Interviewer: What surface of the target does this antibody cover?

Designer: A patch of strands and adjoining loops on AAEL004915-PA, from Aedini mosquitoes, mixing hydrophobic and charged side chains. All structures and binding outcomes here are computed predictions, not measurements.

Interviewer: The target sequence is: MSLNVRLVGLVVVMLFGIQHNRVAAYQDAFTTTELSYSFGRRADADVLCFEKQLVKGTTLPATISQTQATNIRYITLVADKYYKDGFRATVTPALPVMATNVRVDGKPVLPYSILIQFWCAP

The starting antibody Fv, numbered sequentially along each chain, is: VH: EVQLVQSGAEVKKPGASVKVSCKASGYTFTKYWIHWVRQAPGQGLEWIGGIDPKLDIIFYRRKFQGRVTMTADTSTSTVYMELSSLRSEDTAVYYCARVIQPRSYSYYWGQGTLVTVSS VL: DVQVTQSPSSLSASVGDRVTITCRSSESLDDDYSYDVLSWYLHKPGKAPQLLIYEVSNRASGVPDRFSGSGSGTDFTLTISSLQPEDFATYYCQQHLLFTYTFGQGTKVEIK

This is the structural model for those sequences.
Amino acid sequence: MSLNVRLVGLVVVMLFGIQHNRVAAYQDAFTTTELSYSFGRRADADVLCFEKQLVKGTTLPATISQTQATNIRYITLVADKYYKDGFRATVTPALPVMATNVRVDGKPVLPYSILIQFWCAP
Amino acid sequence: EVQLVQSGAEVKKPGASVKVSCKASGYTFTKYWIHWVRQAPGQGLEWIGGIDPKLDIIFYRRKFQGRVTMTADTSTSTVYMELSSLRSEDTAVYYCARVIQPRSYSYYWGQGTLVTVSS
Amino acid sequence: DVQVTQSPSSLSASVGDRVTITCRSSESLDDDYSYDVLSWYLHKPGKAPQLLIYEVSNRASGVPDRFSGSGSGTDFTLTISSLQPEDFATYYCQQHLLFTYTFGQGTKVEIK
């Protein structure tokens, strides 16, 4: 299950926390179970323009930076196995763009491998 | 009942493309991945790739990268595998299978689709 | 890629025999994971593969007690304690690590 957690106010904060660092603290209290992510939208003509594996044992957080000759339209991240603790991923700036950073957060030592793929306009 | 029903047998010439369909029923289509596996005559099982219809996440075995395209249509609960630039070595029975990722095992398989590439 | 190699490639056996098939992986499959990433399948001509054992040692639903799996690290075993007429088939191990889903080359079990 993928959950987007939002702050709505203290009374409704049973799930979300308070304004400044409560989202980060709330995320620390919620163990994410997400093991796969996608960003953007893939077209059939898009080509795989970058692939990287974060291997088991990698120190998190990790950042993967890419600059491509055409727009990056689609990014996927997938763990290589089921594990009780997932990871989080953010893509900044948002797609489509020619240059972006993927940040991966999770357990300080990655207990599984993550395959990261970027798909670009031809 | 969980069922995966594949399209019928195909005969193709070298250099052509083939698109095999796999229609799923009896479960929530977007909760499971679909993998494709083939068996050439006299050979063992060979994994081709897989797709998550929910997030459109796709893996291809390196050997097939550049020749295989997988797509999913959630409105019809159908996955497609297209293999291009066909060679005689691509003659095989092609299976779709339902998988819980990242665990790779499958209880449910399609009936198989024979693709014959004639010289 | 992670490779898995089965032994033997084929064998002949009689009904009632104990059959052992081994699968060796080129890399350790699950020393630190929350589950094992090796499965066993049965395959007969004209039929789809049938899952027998998942996660090394768990029998799939409807699979008879005579089938068992064991192993760890790089070495895994499928055992059929008393071979039945319906068990003459080809058996495959499959690994899932790092998105390289590799089947062994198969073990054909034939009637003697």

What does the first trial, heavy-chain p.Asp56Arg in CDR-H2, do?

Designer: It is predicted to weaken binding. The aspartate forms a salt bridge with target Arg42 and a backbone hydrogen bond to target Tyr74. The variant cannot be placed reliably, but repulsion between the two arginines is a plausible cause.

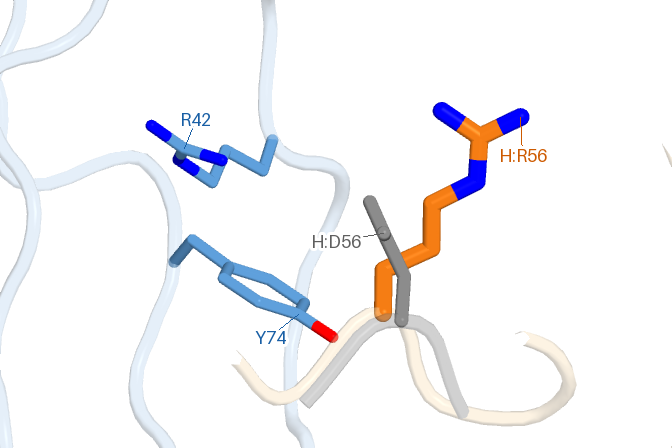
Heavy-chain p.Asp56Arg, with the old side chain gray, the new one orange, and target Arg42 and Tyr74 blue. Here and below, any dashes link polar atoms that lie close in one sampled model; the discussion ignores those that don't recur across predictions.

Interviewer: And light-chain p.Ser34Arg, in CDR-L1?

Designer: That variant is predicted to bind worse. Serine hydrogen-bonds to the backbone of target Tyr82. With arginine the binding arrangement is uncertain; a long, positive side chain may sit poorly near target Lys81.

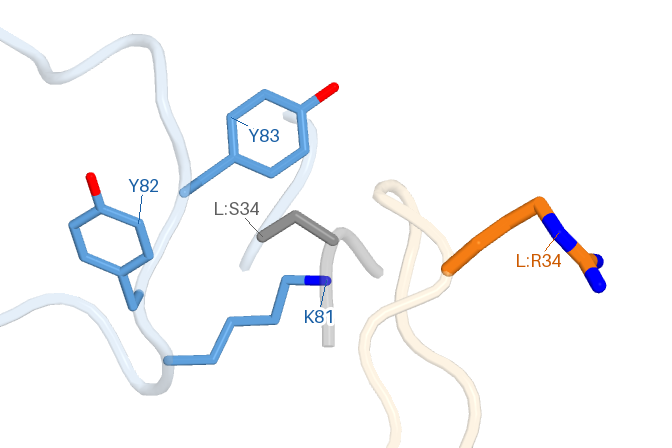
Light-chain p.Ser34Arg overlaid on the earlier pose, beside target Lys81, Tyr82 and Tyr83.

Interviewer: How does heavy-chain p.Ile58Gln fare in CDR-H2?

Designer: Predicted binding is weaker. Isoleucine only grazes target Arg42 and Gln117, and the variant has no dependable modelled position, so the contacts leave this unexplained.

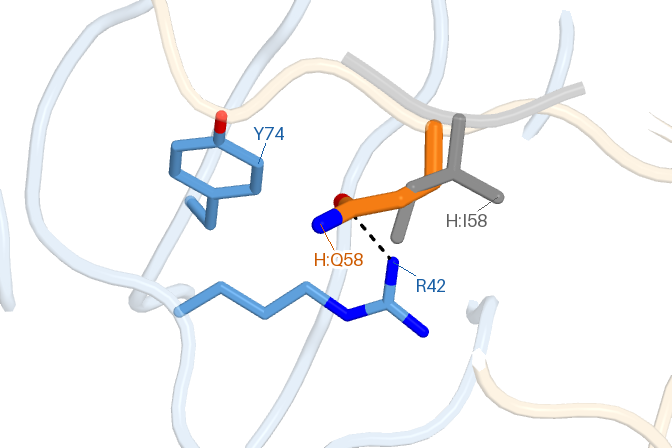
Heavy-chain p.Ile58Gln with target Arg42 and Tyr74.

Interviewer: What about heavy-chain p.Leu55Lys, in the same loop?

Designer: It is predicted to bind far better, and becomes the parent sequence for subsequent trials. Leucine rests against target Ser36. Lysine hydrogen-bonds to that serine's side chain and backbone, keeps a backbone bond to target Ser38, and adds a salt bridge with target Glu34. An amine seems to suit this polar, acidic spot, outweighing a lost bond to target Tyr74 and reduced packing against target Val78.

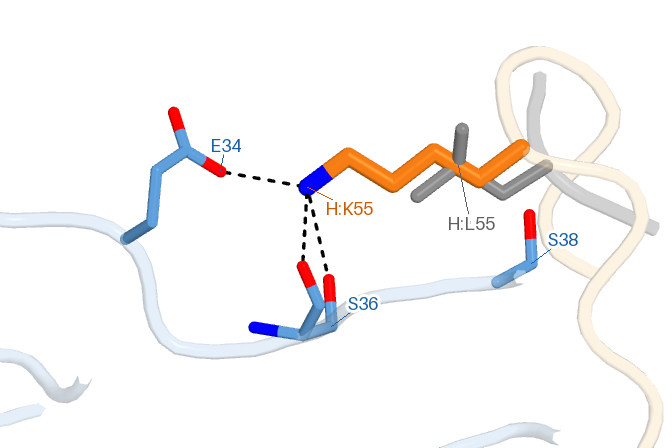
Heavy-chain p.Leu55Lys with target Glu34, Ser36 and Ser38.

Interviewer: Next door, what happens with heavy-chain p.Asp56Tyr?

Designer: Predicted binding is far weaker. Tyrosine lies against target Arg42 and Tyr74 and hydrogen-bonds to the arginine, but the salt bridge disappears, as does heavy-chain Met70's backbone bond to that arginine. Added packing apparently cannot replace the charge.

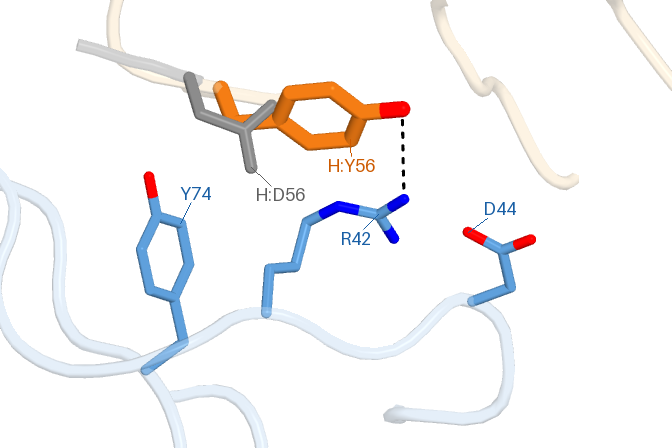
Heavy-chain p.Asp56Tyr with target Arg42, Asp44 and Tyr74.

Interviewer: And heavy-chain p.Ile51Leu, also in CDR-H2?

Designer: It is predicted to be tolerated, with binding about the same, so the parent sequence stays. Both isomers merely brush target Arg42, which probably leaves little to gain or lose.

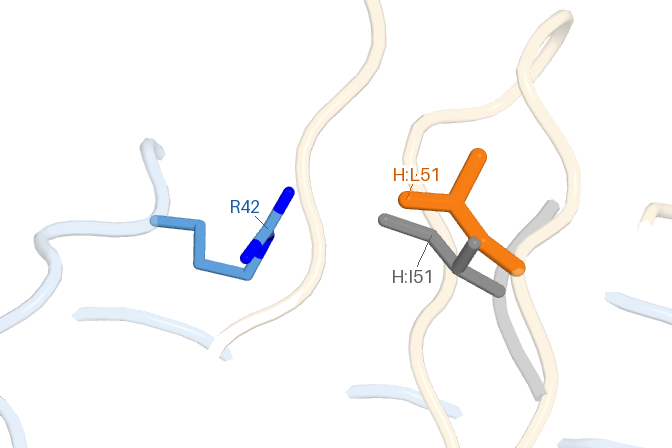
Heavy-chain p.Ile51Leu with target Arg42.

Interviewer: What does light-chain p.Asp31Val do in CDR-L1?

Designer: Predicted binding is essentially unchanged, and the mutation is not kept. Aspartate forms a salt bridge with target Lys81, whereas valine makes no lasting contact. That bridge seems dispensable in this parent sequence.

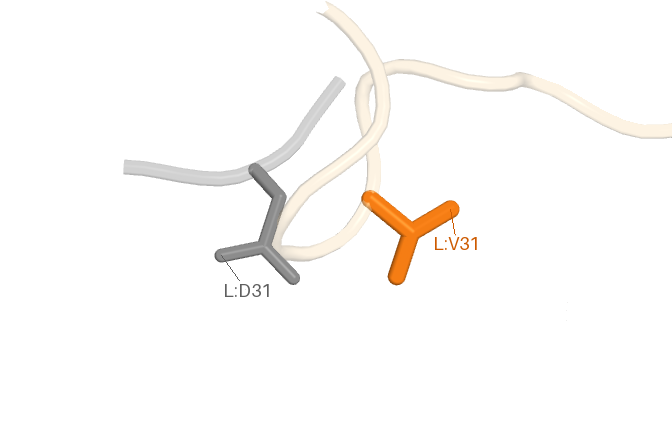
Light-chain p.Asp31Val, with the old binder overlaid on the new pose.

Interviewer: And light-chain p.Ser34Asp?

Designer: It is predicted to be tolerated without benefit, and is left out. In this parent sequence serine only skims target Tyr82 and Tyr83; aspartate just reaches target Lys84. The nearby lysines may explain why an acid is accepted where arginine fares worse, although those trials have different parent sequences.

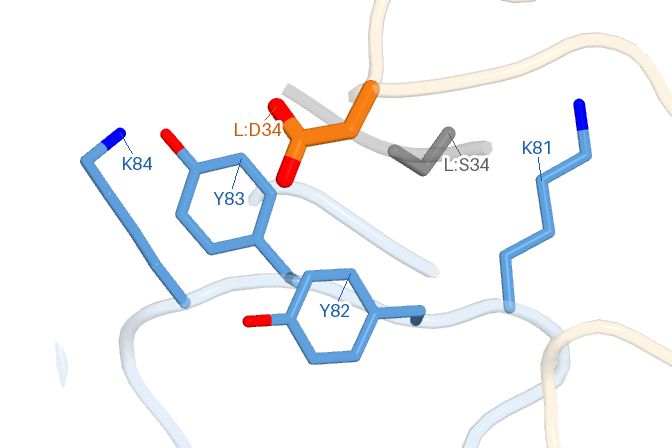
Light-chain p.Ser34Asp with target Lys81, Tyr82, Tyr83 and Lys84.

Interviewer: How about heavy-chain p.Asp56Gly?

Designer: It is predicted to diminish binding greatly. Glycine loses the salt bridge with target Arg42 and hardly meets target Tyr74. Positive, aromatic and minimal replacements all fare worse, which points to the negative charge as the important feature.

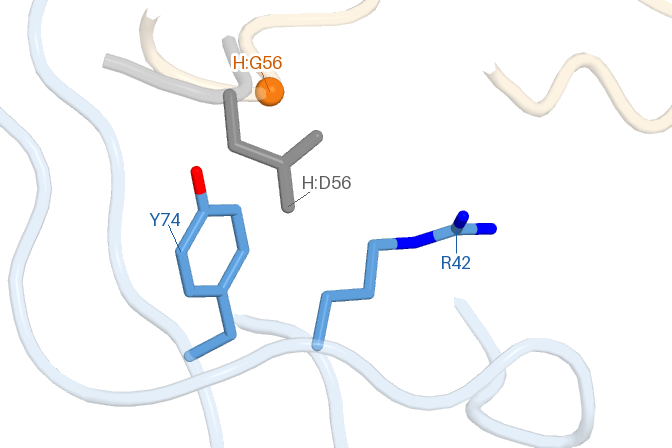
Heavy-chain p.Asp56Gly with target Arg42 and Tyr74.

Interviewer: In CDR-L3, what comes of light-chain p.Phe99Val?

Designer: The mutation is predicted to be damaging. Phenylalanine presses against target Asp80, Ile114 and Leu115, while valine makes only glancing contact with target Val78 and Asp80. It is probably too short to fill the ring's space.

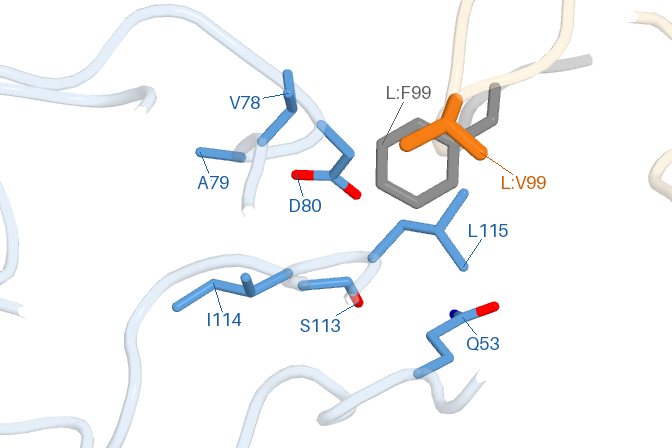
Light-chain p.Phe99Val with target residues including Val78, Asp80, Ile114 and Leu115.

Interviewer: And heavy-chain p.Pro102Met, in CDR-H3?

Designer: It is predicted to strengthen binding, and joins the parent sequence. Proline contacts target Lys81 and Tyr82; methionine keeps the tyrosine and reaches target Leu35. Heavy-chain Trp33 also regains its packing against target Val78. Longer hydrophobic reach or a freer backbone could be responsible.

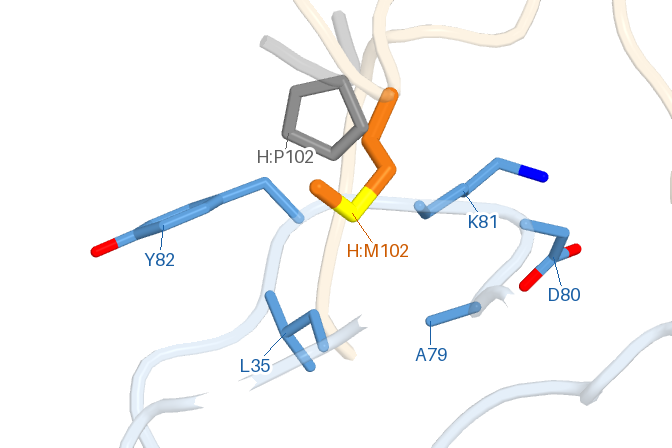
Heavy-chain p.Pro102Met with target residues including Leu35, Lys81 and Tyr82.

Interviewer: What about the adjacent mutation, heavy-chain p.Arg103Ser?

Designer: It is predicted to boost binding, and is carried forward. Arginine leans on target Tyr82. Serine instead sits against target Asp80, bonding backbone to backbone, and its backbone also hydrogen-bonds to target Lys81. A small, neutral residue may let the loop settle closer. Elsewhere, heavy-chain Lys54 gains a salt bridge with target Glu34, while heavy-chain Met102 leaves target Leu35.

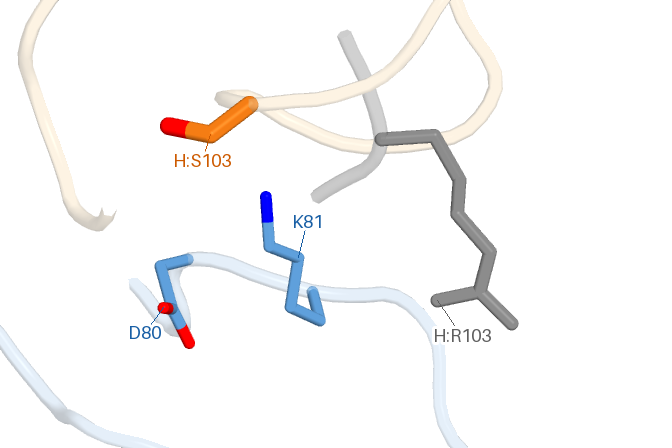
Heavy-chain p.Arg103Ser with target Asp80 and Lys81, the old binder overlaid on the new pose.

Interviewer: Back in CDR-L1, how does light-chain p.Asp31Thr fare?

Designer: It is predicted to bind far worse. The aspartate now forms a salt bridge with target Lys56, while threonine holds no stable contact, and backbone bonds to target Lys81 vanish elsewhere. Since valine is tolerated in an earlier parent sequence, this position's importance may depend on context. Light-chain Asp32 takes over the bridge, however, so the contacts only partly explain the drop.

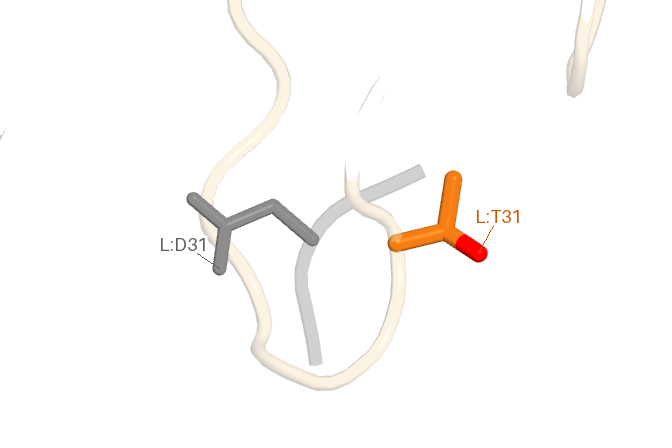
Light-chain p.Asp31Thr, with the old binder overlaid on the new pose.

Interviewer: And light-chain p.Phe99Tyr?

Designer: Predicted binding is weaker. Tyrosine adds hydrogen bonds to the target backbone at Val78, Asp80, Ser113 and Leu115, but loses phenylalanine's packing against target Gln53, Ser113 and Ile114. Bonds to target Lys81 also disappear elsewhere. Accommodating the hydroxyl may cost more than its bonds repay.

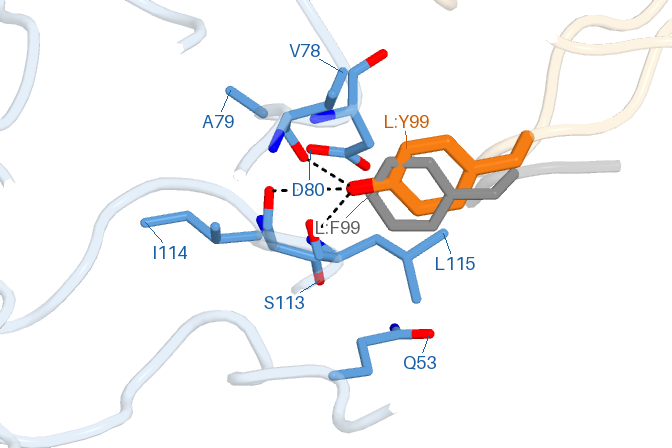
Light-chain p.Phe99Tyr with target residues including Gln53, Val78, Asp80, Ser113 and Leu115.

Interviewer: Which design comes out best overall?

Designer: The one combining heavy-chain p.Leu55Lys, p.Pro102Met and p.Arg103Ser. It is predicted to bind far better than the start, with a confidently modelled interface. Its sequence is: VH: EVQLVQSGAEVKKPGASVKVSCKASGYTFTKYWIHWVRQAPGQGLEWIGGIDPKKDIIFYRRKFQGRVTMTADTSTSTVYMELSSLRSEDTAVYYCARVIQMSSYSYYWGQGTLVTVSS VL: DVQVTQSPSSLSASVGDRVTITCRSSESLDDDYSYDVLSWYLHKPGKAPQLLIYEVSNRASGVPDRFSGSGSGTDFTLTISSLQPEDFATYYCQQHLLFTYTFGQGTKVEIK

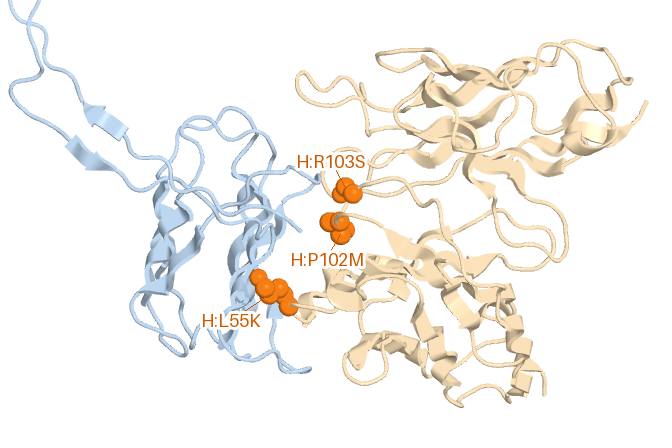
The whole final complex, target pale blue and binder pale orange, with side chains that differ from the start as orange spheres.

Interviewer: So what does this target want from a binder?

Designer: The predictions favor matched charges: lysine at heavy-chain 55 facing target Glu34, aspartate at heavy-chain 56 facing target Arg42 and, in the final setting, aspartate at light-chain 31 facing target Lys56. In CDR-H3, they favor a flexible hydrophobic residue at heavy-chain 102 and a small one at 103, whose backbone can pair with target Asp80.

Around target Val78 and Leu115, they favor nonpolar packing from light-chain Phe99, alongside heavy-chain Trp33, Ile57 and Phe59, though those heavy-chain positions are untested. They argue against removing either key aspartate, shrinking light-chain Phe99 or giving it a hydroxyl, and placing arginine at light-chain 34 or glutamine at heavy-chain 58.